Side-chain replacements in a nanobody directed at a viral endonuclease

The target is an endonuclease from Prokaryotic dsDNA virus sp., with this sequence: MSIRFENKKDLERENKAVSFFCKLYGFTFKKLGDNDVDFAIIKNNRIICYLEVKGRNRYLNDCYPLPVAIRKLLKLSDKRLNPVMLWACYDGIIFSRVELLKGEIKTGGRKPRVGSTNDIEIMAYYDKDKNLIEVKYEMQKL

The binder is a nanobody (VHH) that starts as: EVQLVESGGGVVQPGGSLRLSCVASRIIDFLPVRAWYRQTPGNQRDWLATIIGESHKEYADSVKGRFTVSRDNAKNTVYLQMNSLRPEDTALYYCRDVTNDYWGQGTLVTVSS

The predicted pose of the binder on its target:
Amino acid sequence: MSIRFENKKDLERENKAVSFFCKLYGFTFKKLGDNDVDFAIIKNNRIICYLEVKGRNRYLNDCYPLPVAIRKLLKLSDKRLNPVMLWACYDGIIFSRVELLKGEIKTGGRKPRVGSTNDIEIMAYYDKDKNLIEVKYEMQKL
Amino acid sequence: EVQLVESGGGVVQPGGSLRLSCVASRIIDFLPVRAWYRQTPGNQRDWLATIIGESHKEYADSVKGRFTVSRDNAKNTVYLQMNSLRPEDTALYYCRDVTNDYWGQGTLVTVSS
Repeated sequence: MSIRFENKKDLERENKAVSFFCKLYGFTFKKLGDNDVDFAIIKNNRIICYLEVKGRNRYLNDCYPLPVAIRKLLKLSDKRLNPVMLWACYDGIIFSRVELLKGEIKTGGRKPRVGSTNDIEIMAYYDKDKNLIEVKYEMQKL
Repeated sequence: EVQLVESGGGVVQPGGSLRLSCVASRIIDFLPVRAWYRQTPGNQRDWLATIIGESHKEYADSVKGRFTVSRDNAKNTVYLQMNSLRPEDTALYYCRDVTNDYWGQGTLVTVSS
């Protein structure tokens, strides 16, 4: 229900972000199914990590704190996966290994709808810190 | 714990070249981000160059075109090639593992006639 308003530009920004991330390190990627993490990251025909991407409708200089639902991080809890969280901002990306993320955990989420009491979820909020790596996209040349 | 050791500093005349090395005590080969900084007495450390992954490189305007950062993953080493050195490049040079916020102890570069 809440993702009904996601549009083509948001999906394109997320795909650009994953492609840019992979280019930095010489990786490729494979989109996984809807009930899985977003991507498997591949080098030398081996999966080397799993990656979750989230769009941020912000610029790098105005995107903190970065919120993530804890239930999404739990999909990435298997340390054998080397899980990576990636945020796709307008002008670049922010990424970190999930095991290095240090953030404030709070009860958050949407207010309950009429007839529901279970819309509250636990959120992690990540302030800017040394383990969050920001990479700005290159300025476009002629 | 990772230790970073810089080397290759020394005394050089203006216009000369030096190559600094930064060796990490253990392989850090997942999502590497390494950077070079320099510091003069009484001032904050100034960022110079960063290498992200295999080949993405960023430079401060003050050194762009004169300094080149590179990496040799087999040797766990990052380099800073410094050309056309000037007296104002005299400083203590540090490398940093940005991903884990480790710093080396520094290597001194002196540019003087």

The site combines a helical stretch of the target (F21, L24, Y25) with strand residues (C49, V84, F95, R97, I133, V135) and nearby loops. In the nanobody's CDR1, F30 lies against target C49, N82, V84 and R97, L31 sits among aromatic side chains, P32 hydrogen-bonds through its backbone to target Y25, and V33 meets target I133. In CDR2, E54 and H56 lie by target L24, while D101 of CDR3 rests on target K130.

All structures and outcomes here are computed predictions, judged at the binding interface, and none is measured. Residues are numbered sequentially along each chain, without an antibody numbering scheme. Each candidate is made from and compared with the parent sequence, meaning the best design so far, and replacements are always in the binder.

1. Is L31→I + E54→Y likely to hurt the interaction with the target? Yes, it is predicted to hurt, and the parent sequence stays. In CDR1, L31 contacts target F21, Y25, F27, F95 and R97. Isoleucine keeps the aromatic partners and adds a backbone hydrogen bond to Y25, but loses R97. In CDR2, Y54 preserves the glutamate's backbone hydrogen bond with target L24 and its contact with Y25. The altered branching at 31 or the lost charge at 54 could be responsible, and this pair cannot separate them.

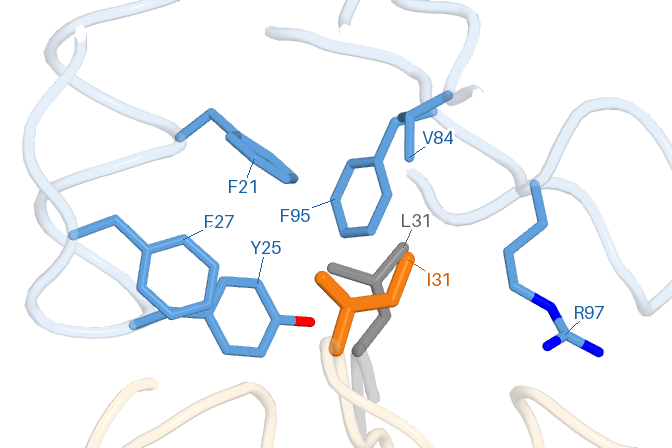
L31→I is shown among target F21, Y25, F27, F95 and R97, with the old side chain gray, the new one orange and the target's residues blue. The close-ups each come from a single predicted structure, whose polar contacts are dashed; some don't hold up in repeat predictions, and the text doesn't count them.

2. Would the L31→K + G53→N candidate be expected to bind better or worse than the parent sequence? Far worse, by prediction, so it is dropped. In the parent sequence, L31 occupies the target's aromatic patch, and G53 of CDR2 only grazes target L24 and Y25. The candidate cannot be placed reliably, so its contacts are unknown. Burying a lysine charge among nonpolar rings is a plausible cost, though asparagine may also fit poorly where glycine sits.

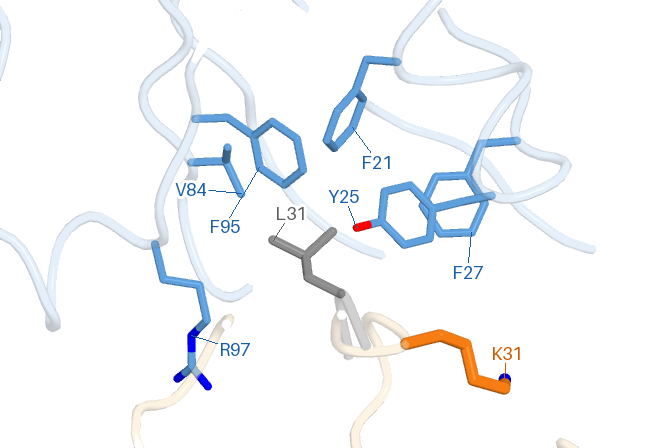
L31→K is shown with target F21, Y25, F27, V84, F95 and R97.

3. True or false: compared with the parent sequence, F30→R + T99→K changes predicted binding very little. False; modelled binding deteriorates sharply, and neither replacement is kept. F30 lays its ring against target C49, N82, V84 and R97, while T99 of CDR3 brushes target L100 and N131. No dependable arrangement emerges for the candidate. Both replacements add positive charge facing a surface that already carries R97 and K130, so repulsion is one possible explanation.

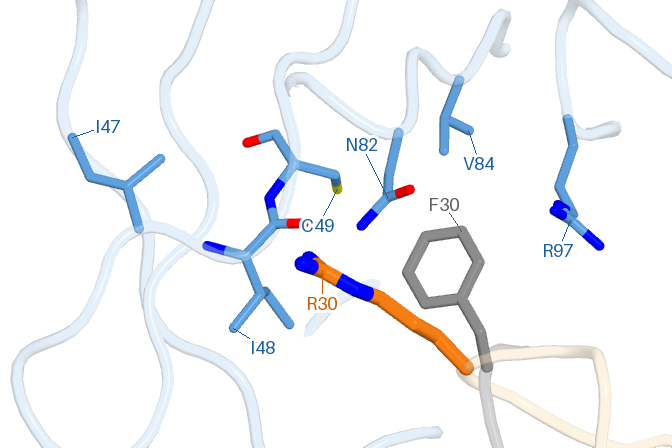
F30→R is shown near target C49, N82, V84 and R97, with the candidate laid onto the parent sequence's pose.

4. Could you say whether E54→Y + H56→M is likely to hurt the interaction? Yes, the prediction is that it does, so the parent sequence stands. H56 in CDR2 touches target L24 and V135, whereas methionine touches F20, L24 and M139. Y54 stays against target Y25 but lacks the backbone hydrogen bond with L24. Binder P32 also loses its bond to target Y25, although binder Y59 gains contact with target L142. The lost bonds may outweigh the new packing. E54→Y also appears in candidate 1, which makes it suspect without isolating it.

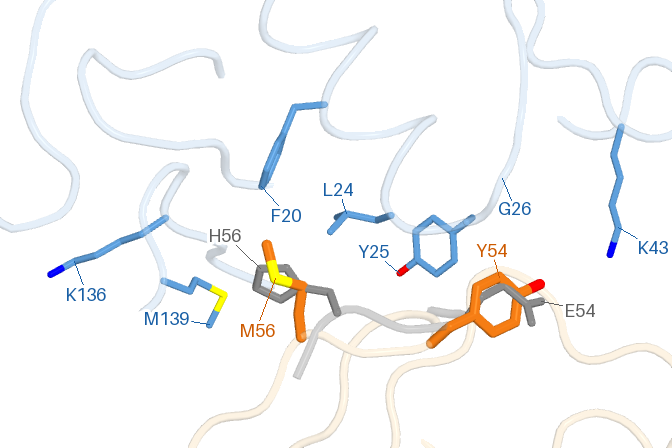
E54→Y + H56→M is shown with target F20, L24, Y25, K43 and M139.

5. Should S55→T + H56→R be expected to bind better or worse than the parent sequence? Better, according to the prediction, and it becomes the new parent sequence. In CDR2, S55 has no consistent partner, and threonine only skims target K23 and L24. Where H56 meets target L24 and V135, arginine lies along L24 and M139 and hydrogen-bonds to the backbone of K136. Its long stem and hydrogen-donating tip seem suited to nonpolar side chains beside an accessible backbone, though this pair alone cannot assign the credit.

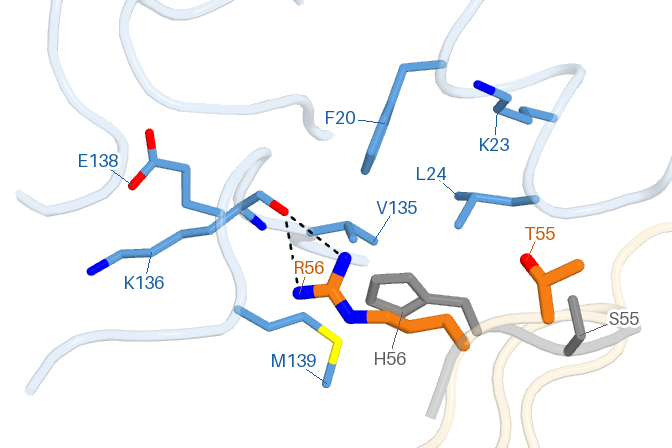
S55→T + H56→R is shown with target K23, L24, V135, K136 and M139.

6. True or false: F30→M makes little difference to predicted binding. True, and the parent sequence keeps its phenylalanine. Methionine retains the ring's contacts with target C49, N82 and R97, and trades V84 for I48. A flexible nonpolar chain apparently covers this patch about as well as a ring, which suggests that this CDR1 position need not be aromatic.

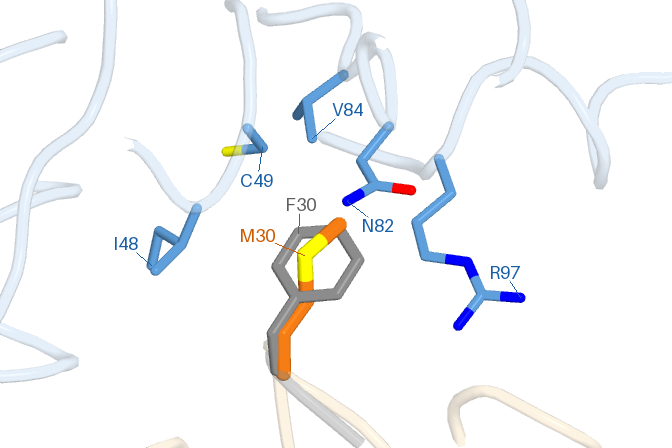
F30→M is shown with target I48, C49, N82, V84 and R97.

7. Is F30→W likely to harm the interaction with the target? No, the computed interaction stays about the same, and F30 remains. Tryptophan meets target C49, N82, V84 and R97, just as phenylalanine does. The patch seems to have room for a larger ring system, but the extra bulk finds no new partner.

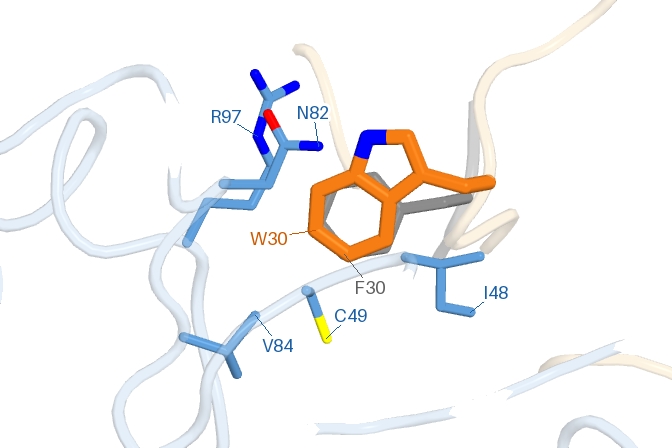
F30→W is shown with target I48, C49, N82, V84 and R97.

8. Would R96→S + N100→D be predicted to bind better or worse than the parent sequence? Worse, so this CDR3 pair is set aside. Binder R96 lightly touches target K130, and N100 hydrogen-bonds to target R97. In the candidate the nanobody sits differently, with S96 making no lasting contact and D100 just reaching target Y25. Aspartate might look like a natural partner for R97, but no such salt bridge appears. With the whole binder repositioned, neither replacement can be singled out.

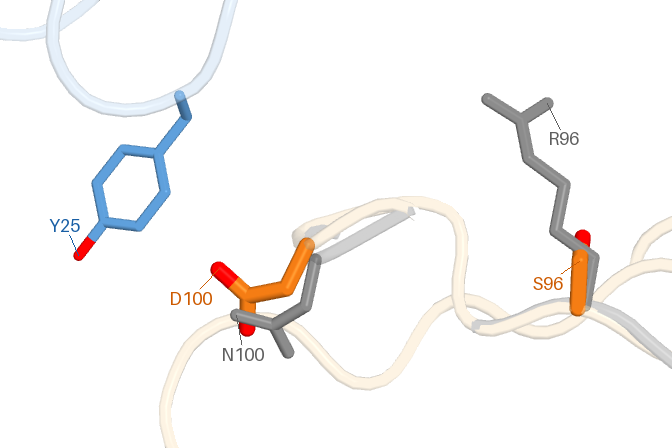
R96→S + N100→D is shown with target Y25, with the old binder laid onto the new pose.

9. True or false: P32→L + R56→E leaves predicted binding nearly unchanged. False; it is computed to deteriorate greatly, and the candidate is discarded. P32 in CDR1 both rests on target Y25 and bonds to it through the backbone, while R56 engages target L24, M139 and K136. The candidate has no trustworthy placement. Leucine removes proline's constraint on the loop, and glutamate cannot donate arginine's hydrogen bond, so either or both may contribute.

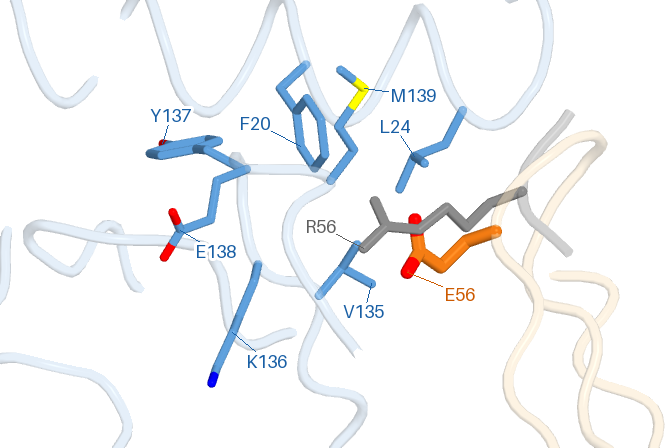
R56→E is shown with target L24, V135, K136, E138 and M139.

10. Would you expect R96→Y to hurt the interaction? Yes, the modelled interaction suffers, and R96 stays. The arginine's faint contact with target K130 gives way to a faint tyrosine contact with target N44, and the nanobody adopts another pose. Such light contacts explain little. Since the pose also shifts in candidate 8, R96 may help to hold CDR3 in shape.

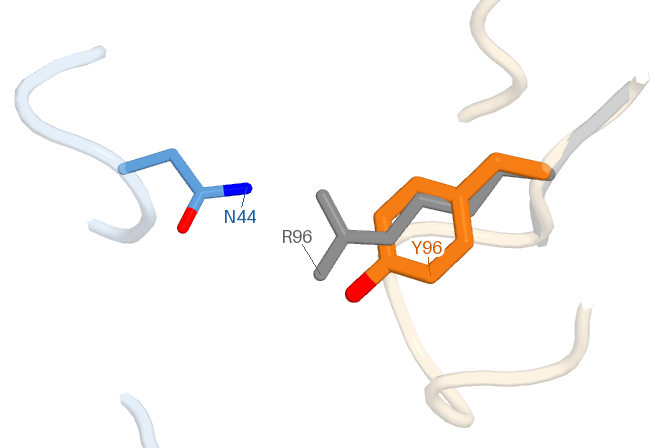
R96→Y is shown with target N44, with the old binder laid onto the new pose.

11. Is the T55→S candidate expected to bind better or worse than the parent sequence? Neither; the prediction is about the same, and T55 is retained. Restoring serine removes a methyl group and the glancing contact with target K23 and L24. Because this candidate differs from the starting design only by H56→R, it points to arginine as the source of the gain in candidate 5.

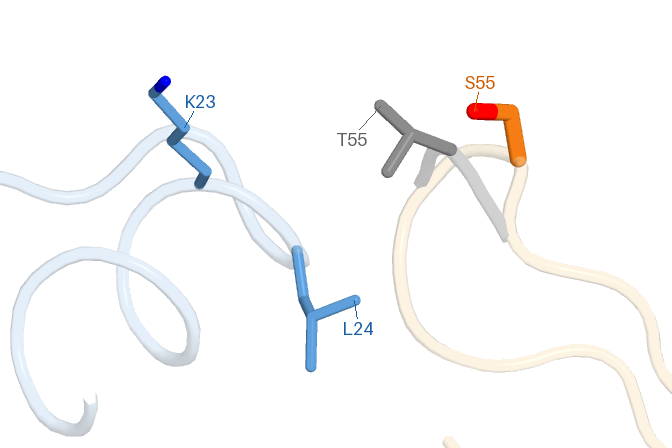
T55→S is shown with target K23 and L24.

12. True or false: G53→L + T99→V has little effect on predicted binding. False; computed binding deteriorates, and both are left behind. Like glycine, L53 only grazes target L24 and Y25. T99 now brushes target R97, L100, N131 and I133, and valine is similarly loose, exchanging N131 for F95. Binder V33, Y37 and I52 gain contacts with target F95, K130 and Y25, respectively, but binder E54 loses its backbone bond with target L24. Replacing the neighbouring glycine may distort CDR2, although a cost from valine is not excluded.

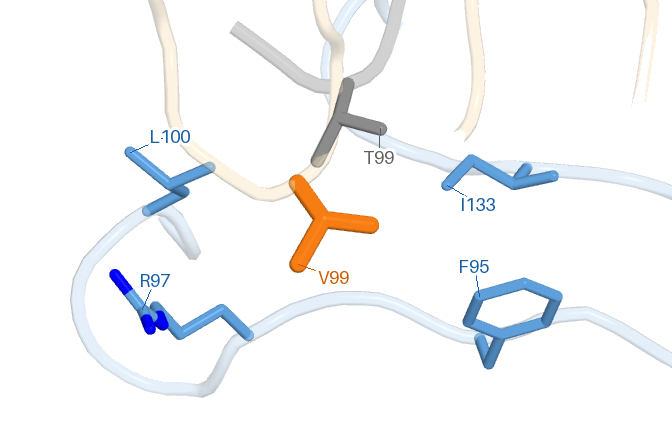
T99→V is shown with target F95, R97, L100 and I133.

13. Is L31→H + D101→N likely to hurt the interaction? Yes, it is predicted to hurt severely, and the parent sequence is unchanged. L31 here nestles among target F21, Y25, F27, V84 and F95, and D101 in CDR3 forms a salt bridge with target K130. The candidate's position is too uncertain to assign contacts. Histidine brings polarity to a nonpolar patch, and asparagine removes the charge that pairs with the lysine, so both are plausible causes.

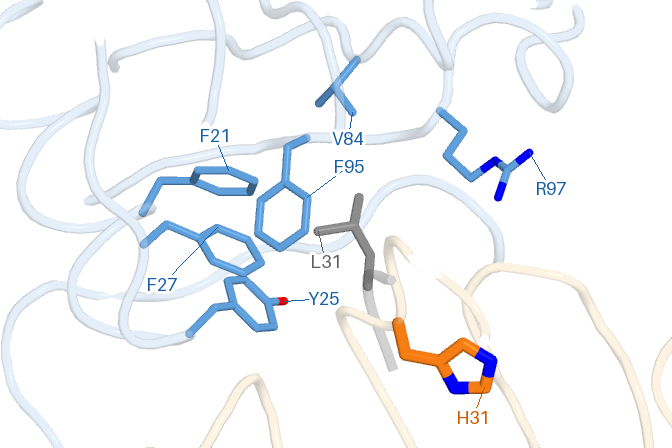
L31→H is shown with target F21, Y25, F27, V84 and F95.

14. Would T99→Q be expected to bind better or worse than the parent sequence? Better, as modelled, and this candidate becomes the parent sequence. Threonine only skims target R97, L100, N131 and I133, whereas glutamine settles against L100 and I133. Its longer side chain probably spans the gap from CDR3, offering its methylene groups to these nonpolar residues.

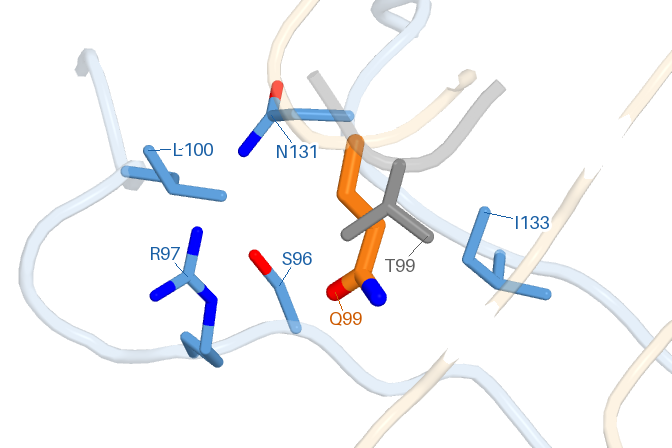
T99→Q is shown with target R97, L100, N131 and I133.

15. True or false: compared with the parent sequence, G53→P changes predicted binding very little. False; it deteriorates in the prediction, and glycine stays. Proline turns a marginal approach to target L24 and Y25 into firm contact with Y25. Binder I52 also gains target Y25, and binder R56 gains target F20 and a hydrogen bond to the backbone of Y137. In CDR1, however, F30 loses target V84, and L31 loses V84 and F95. A stiffer CDR2 may gain local contact at the expense of more valuable CDR1 packing.

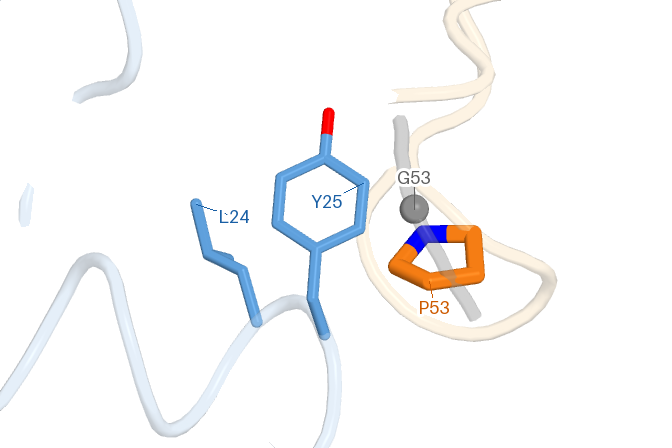
G53→P is shown with target L24 and Y25.

The best design overall is candidate 14, which carries S55→T + H56→R + T99→Q: EVQLVESGGGVVQPGGSLRLSCVASRIIDFLPVRAWYRQTPGNQRDWLATIIGETRKEYADSVKGRFTVSRDNAKNTVYLQMNSLRPEDTALYYCRDVQNDYWGQGTLVTVSS

It is predicted to bind far better than the starting design, with moderate confidence in the modelled interface.

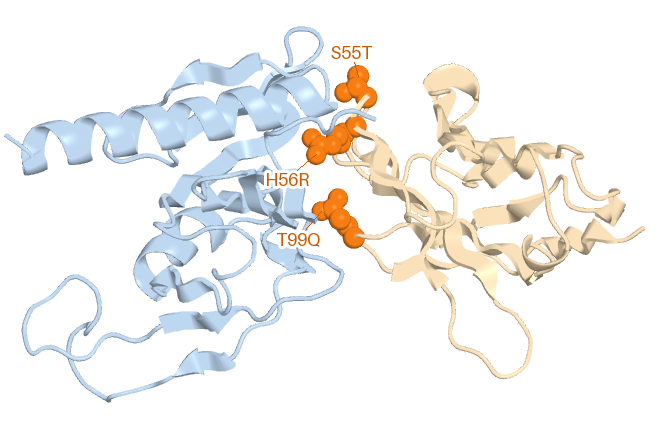
The whole final complex is shown with the target pale blue, the binder pale orange and the side chains of S55→T + H56→R + T99→Q as orange spheres.

Against this target, the predictions favor a nonpolar CDR1. Binder L31 fills the patch formed by target F21, Y25, F27, V84 and F95, with binder P32 against Y25. Position 30 accepts phenylalanine, methionine or tryptophan about equally. The predicted gains come from long side chains with polar ends: arginine at 56, reaching target L24, V135, M139 and the K136 backbone, and glutamine at 99, reaching target L100 and I133. Position 55 can be serine or threonine.

The predictions also favor keeping glycine at 53, arginine at 96 and the polar contacts around the nonpolar patch. In the final model, binder D29, E54 and D101 form salt bridges with target R97, K43 and K130, respectively. Binder N100 hydrogen-bonds to target R97, and the E54 backbone bonds to that of target L24.

Proline at 53 and tyrosine at 96 are each disfavored on their own. Other warnings come only from paired replacements and are less certain: charged or polar residues at 30 and 31, isoleucine at 31, leucine at 32, tyrosine at 54, glutamate at 56, and loss of the charge at 101. Added contacts are not favored when they come with the loss of CDR1 packing or of the backbone bond to the target's helix.